Q: The target is the bacterial large ribosomal subunit protein bL27: MAHKKGQSSTRNGRDSNPQFRGIKKYGGESVISGSILVRQCGTKFKPGTNVGCGRDYTLFTKIDGTVKFESGRRISVYPA

The starting binder is a nanobody, numbered sequentially rather than by an antibody scheme: EVQLVESGGGLVQAGGSLRLSCVASGIDLDNNAVAWYRQPPGNERDWVATIFGGVIIYADSVKGRFTVSRDNAKNTLYLQMNSLEPEDTATYYCWDEKNNIWGQGTLVTVSS

Where do they meet?

A: The structures are computed, and every binding outcome is a prediction from a modelled interface, not a measurement. The site is mostly loops. The binder's Tyr37, Trp95 and Trp102 gather around target Ile32, while its Trp47 covers target Ser33, Gly34 and Phe60. CDR2 reaches target Gly34, Ile36, Arg39, Asp56 and Phe60, and CDR3 reaches target Lys25.

Q: Does the first swap, Ile56Thr in the binder's CDR2, reduce binding?

A: Yes, it is predicted to reduce it. Ile56 has no stable contact with the target, yet with threonine the binder cannot be placed reliably. The contacts don't explain the loss, and the starting design stays.

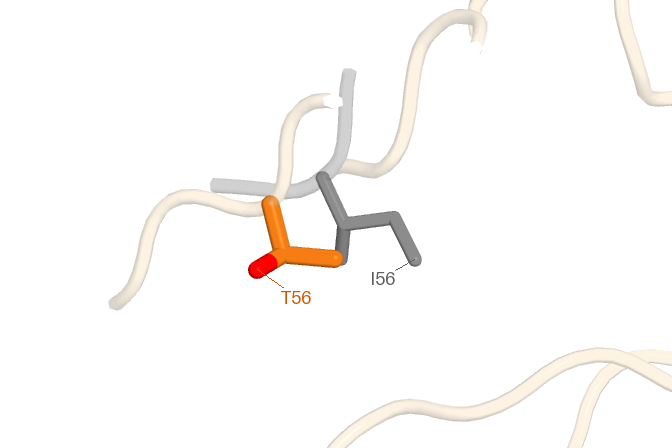
Ile56Thr has no target residue near enough to draw; close-ups show the old side chain in gray, the new in orange and target residues in blue. These views use one predicted model apiece and draw its polar contacts as dashes; the text follows the consensus of the predictions, so the two can differ.

Q: Does binding get worse or better with Glu97Gln in CDR3?

A: Far better, by prediction. Glu97 forms a salt bridge with target Lys25. Gln97 instead lies against target Lys25, Ser35 and Ile36 and hydrogen-bonds to the Ile36 backbone. An amide can donate a hydrogen bond where a carboxylate cannot, which may suit this loop. The swap is carried forward.

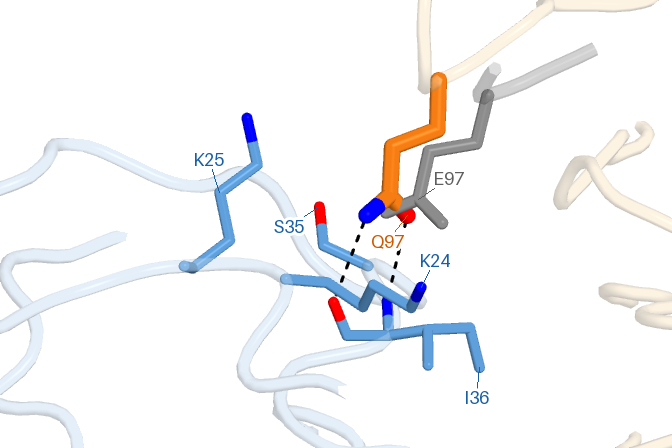
Glu97Gln is shown with target Lys24, Lys25, Ser35 and Ile36.

Q: Would Trp95Tyr in CDR3 be a step backward from the best design so far?

A: Yes, modelled binding worsens. Both rings rest on target Ile32, but the larger indole probably covers that hydrophobic side chain more fully. Trp95 stays.

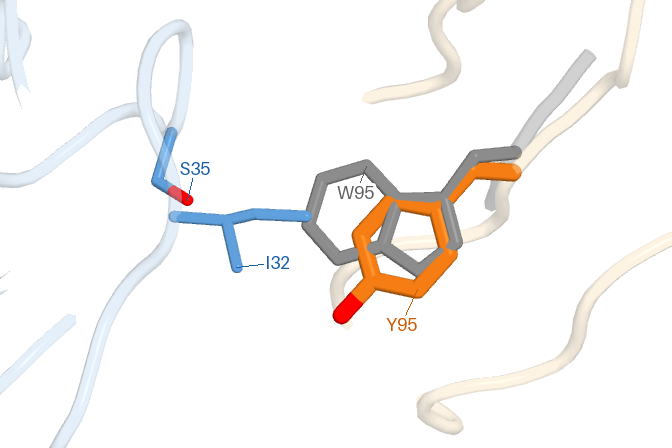
Trp95Tyr is shown with target Ile32 and Ser35.

Q: Does Gly54Gln in CDR2 reduce binding?

A: No, predicted binding holds. The glycine backbone hydrogen-bonds to target Arg55, whereas glutamine only grazes that residue, suggesting the bond matters little. With no clear gain, glycine remains.

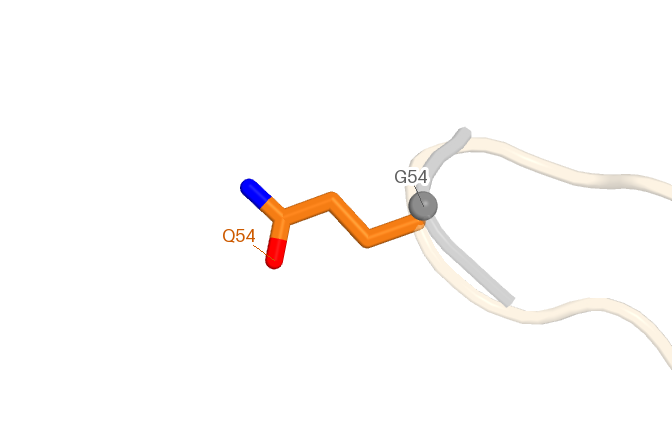
Gly54Gln is shown with no target residue close enough to draw.

Q: Is binding worse or better with Ile57Trp in CDR2?

A: Far worse, the prediction says. Ile57 sits against Phe60 on a target strand, a good hydrophobic pairing. With tryptophan, no dependable bound arrangement emerges, perhaps because the indole is too bulky here. The swap is dropped.

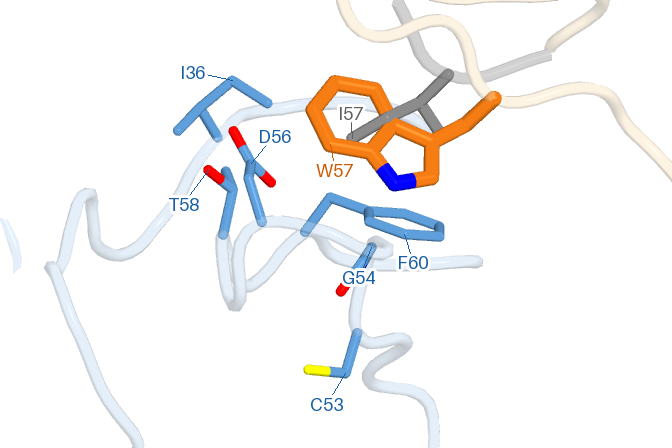
Ile57Trp is shown with target Ile36, Cys53, Gly54, Asp56, Thr58 and Phe60.

Q: Would Thr50Ala in CDR2 set the binder back?

A: Yes, computed binding worsens sharply. Thr50 hydrogen-bonds to the backbone of target Gly34 and touches target Ile36. The alanine variant has no convincing placement, plausibly because it lacks both the hydroxyl for that bond and the branch for packing. Thr50 is kept.

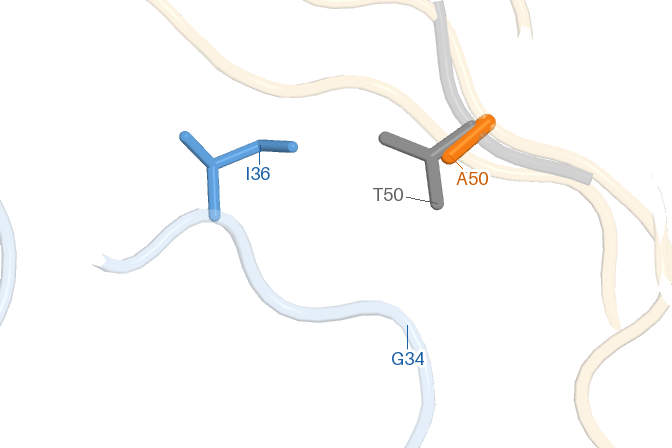
Thr50Ala is laid onto the earlier design's pose, beside target Gly34 and Ile36.

Q: Does Ile57Met weaken binding?

A: Yes, it is expected to. Methionine keeps the contact with target Phe60 and also reaches target Ile36. Its flexible chain may cost more to hold still than branched isoleucine, outweighing the added reach. Ile57 stays.

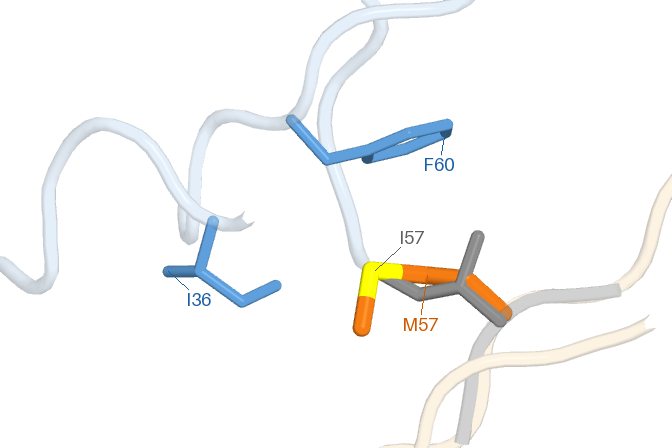
Ile57Met is shown with target Ile36 and Phe60.

Q: And is Ile57Phe worse or better?

A: Far worse, as modelled. Isoleucine's contact with target Phe60 gives way to an uncertain binding position. Pairing aromatic rings can be favorable, but a flat, rigid ring seems a poor substitute for isoleucine here. The best design so far is unchanged.

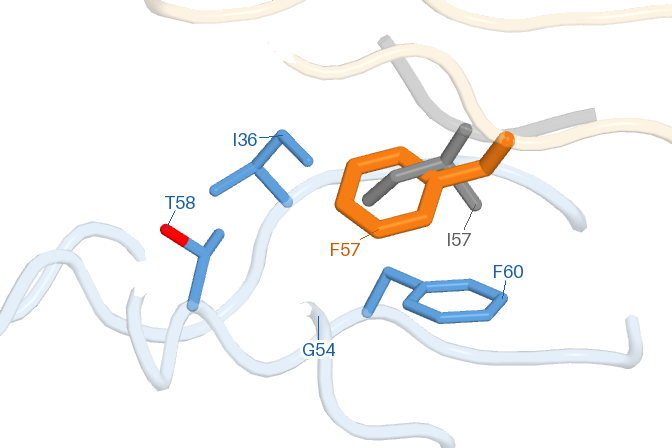
Ile57Phe is shown with target Ile36, Gly54, Thr58 and Phe60.

Q: Would Val55Thr in CDR2 be a step backward?

A: No, a predicted step forward. Val55 leans on target Asp56, putting a nonpolar group beside a charge. Threonine keeps that contact and adds hydrogen bonds to target Asp56 and Arg39. It has nearly valine's shape, with a hydroxyl replacing a methyl, so it likely satisfies this charged patch without disturbing the fit. Thr55 joins Gln97 in the best design so far.

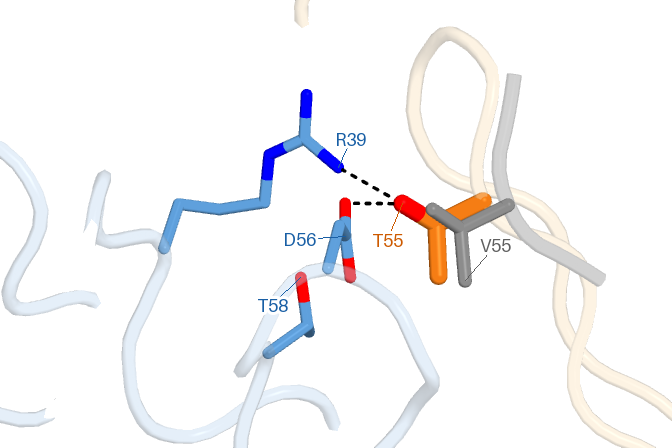
Val55Thr is shown with target Arg39, Asp56 and Thr58.

Q: Does Asp30Ser in CDR1 reduce binding?

A: No, binding holds in the model. Asp30 makes no lasting target contact, and serine merely brushes target Phe20. The position seems too peripheral for its charge to matter much, and the swap is not kept.

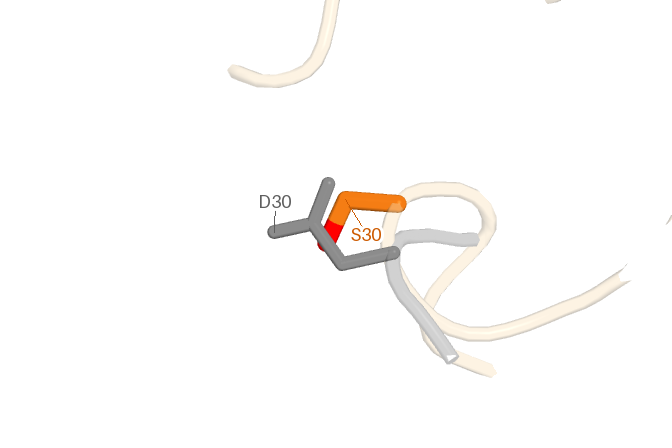
Asp30Ser is shown with no target residue within drawing range.

Q: Does binding get worse or better with Ile57Tyr?

A: Worse, by prediction. Where isoleucine meets target Phe60, tyrosine also touches target Ile36, Gly54 and Thr58 and hydrogen-bonds to Asp56 and Thr58. Meanwhile, binder Thr55 loses its bond to target Arg39. The hydroxyl may partly compensate for an awkward ring, but more contacts need not mean a better fit. Ile57 remains.

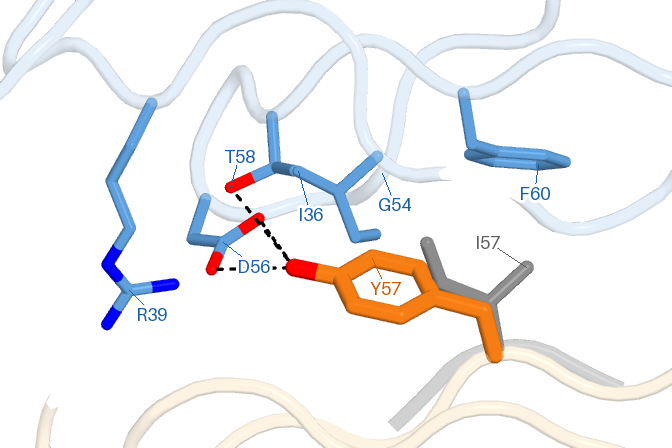
Ile57Tyr is shown with target Ile36, Arg39, Gly54, Asp56, Thr58 and Phe60.

Q: Would Phe52Leu in CDR2 be a step backward?

A: No, the prediction is more like standing still. Leucine retains phenylalanine's packing against target Ile36 and Arg39 and its backbone hydrogen bond to Arg39, but no longer reaches target Lys24. Target Arg39 also loses its bond to binder Thr55 and gains one to the backbone of binder Asp30. These changes may roughly cancel, and Phe52 stays.

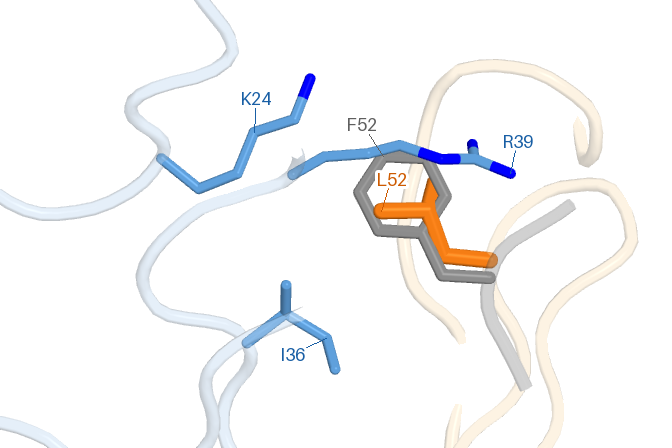
Phe52Leu is shown with target Lys24, Ile36 and Arg39.

Q: Does Gln97Met reduce binding?

A: Yes, a large drop is predicted. Methionine still lies against target Ser35 and Ile36, but loses the Lys25 contact and the hydrogen bond to the Ile36 backbone. Similar size is apparently not enough without the amide. Gln97 is kept.

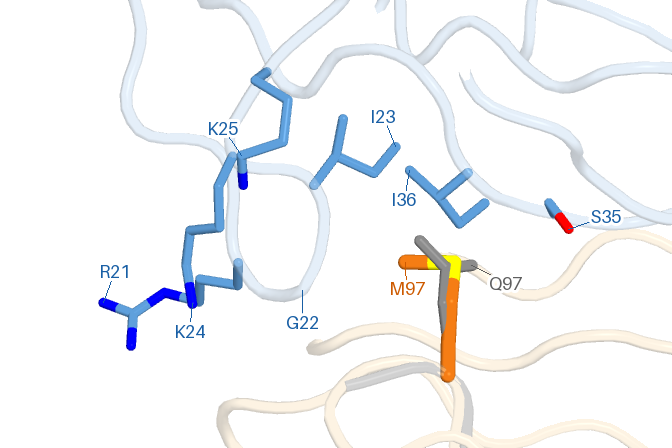
Gln97Met is shown with target Arg21 through Lys25, Ser35 and Ile36.

Q: Is binding worse or better with Phe52His?

A: Worse, as computed. Histidine keeps the contacts with target Ile36 and Arg39, including the backbone bond, and loses target Lys24. Leucine loses Lys24 too without a clear penalty, so the likelier cause is histidine's greater polarity against Ile36. This round leaves Phe52 in place.

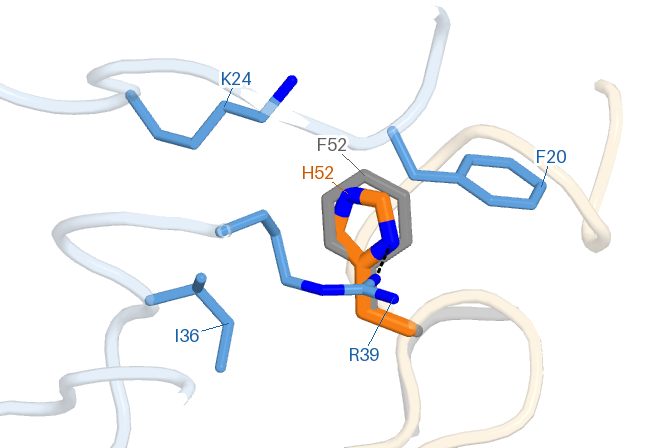
Phe52His is shown with the old binder laid onto the new pose, beside target Phe20, Lys24, Ile36 and Arg39.

Q: Would Gln97Glu, restoring the starting residue, set the binder back?

A: Yes, predicted binding worsens greatly. The salt bridge with target Lys25 returns, but glutamine's packing and its bond to the target Ile36 backbone go. Binder Ala33 also leaves Ile36, and binder Thr55 loses its bond to target Arg39. The charge pair apparently cannot make up for these losses, so Gln97 stays.

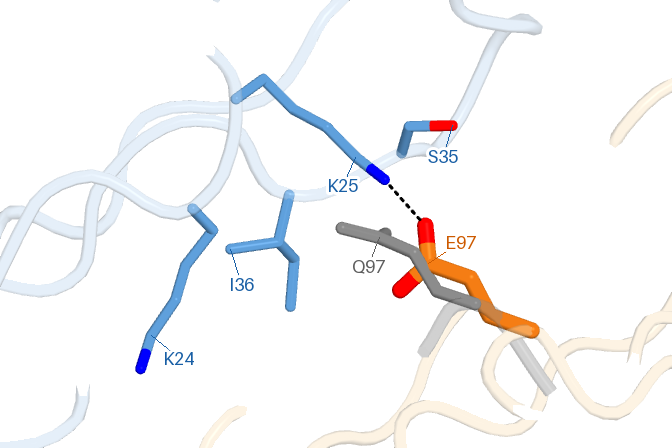
Gln97Glu is shown with target Lys24, Lys25, Ser35 and Ile36.

Q: Does Gly54Asn in CDR2 reduce binding?

A: No, it is expected to hold. In the best design so far, binder Gly54 has no persistent target contact, and asparagine makes none either. The position seems tolerant, and glycine remains.

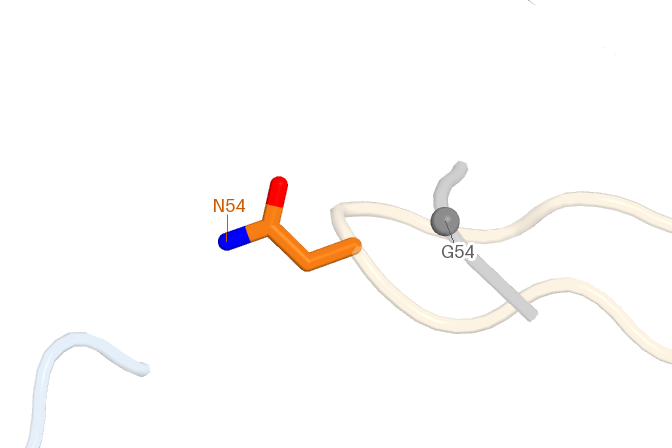
Gly54Asn is shown with no target residue near enough to draw.

Q: Which design comes out best overall?

A: Val55Thr+Glu97Gln, which is predicted to bind far better than the start, with moderate confidence in its modelled interface. Its sequence is: EVQLVESGGGLVQAGGSLRLSCVASGIDLDNNAVAWYRQPPGNERDWVATIFGGTIIYADSVKGRFTVSRDNAKNTLYLQMNSLEPEDTATYYCWDQKNNIWGQGTLVTVSS

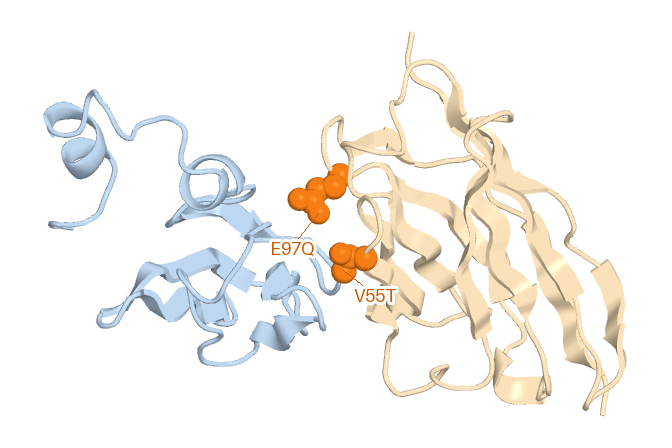
The whole final complex shows the target in pale blue and the binder in pale orange, with the Val55Thr+Glu97Gln side chains as orange spheres.

Q: What does this target want from a binder?

A: The predictions favor neutral hydrogen-bonding side chains at specific binder positions: glutamine at 97 for the target Ile36 backbone, threonine at 50 for the Gly34 backbone, and threonine at 55 for Arg39 and Asp56.

They also favor well-fitted hydrophobic groups: tryptophan at 95 over target Ile32, compact isoleucine at 57 against Phe60, and phenylalanine or leucine at 52 beside Ile36 and Arg39. The binder's framework residues Tyr37, Trp47 and Trp102 line the target loop from Ile32 to Gly34, though no round tests them.

The predictions argue against glutamate or methionine at 97, alanine at 50, aromatics or methionine at 57, histidine at 52, tyrosine at 95 and threonine at 56. The swaps tried at 30 and 54 make little difference.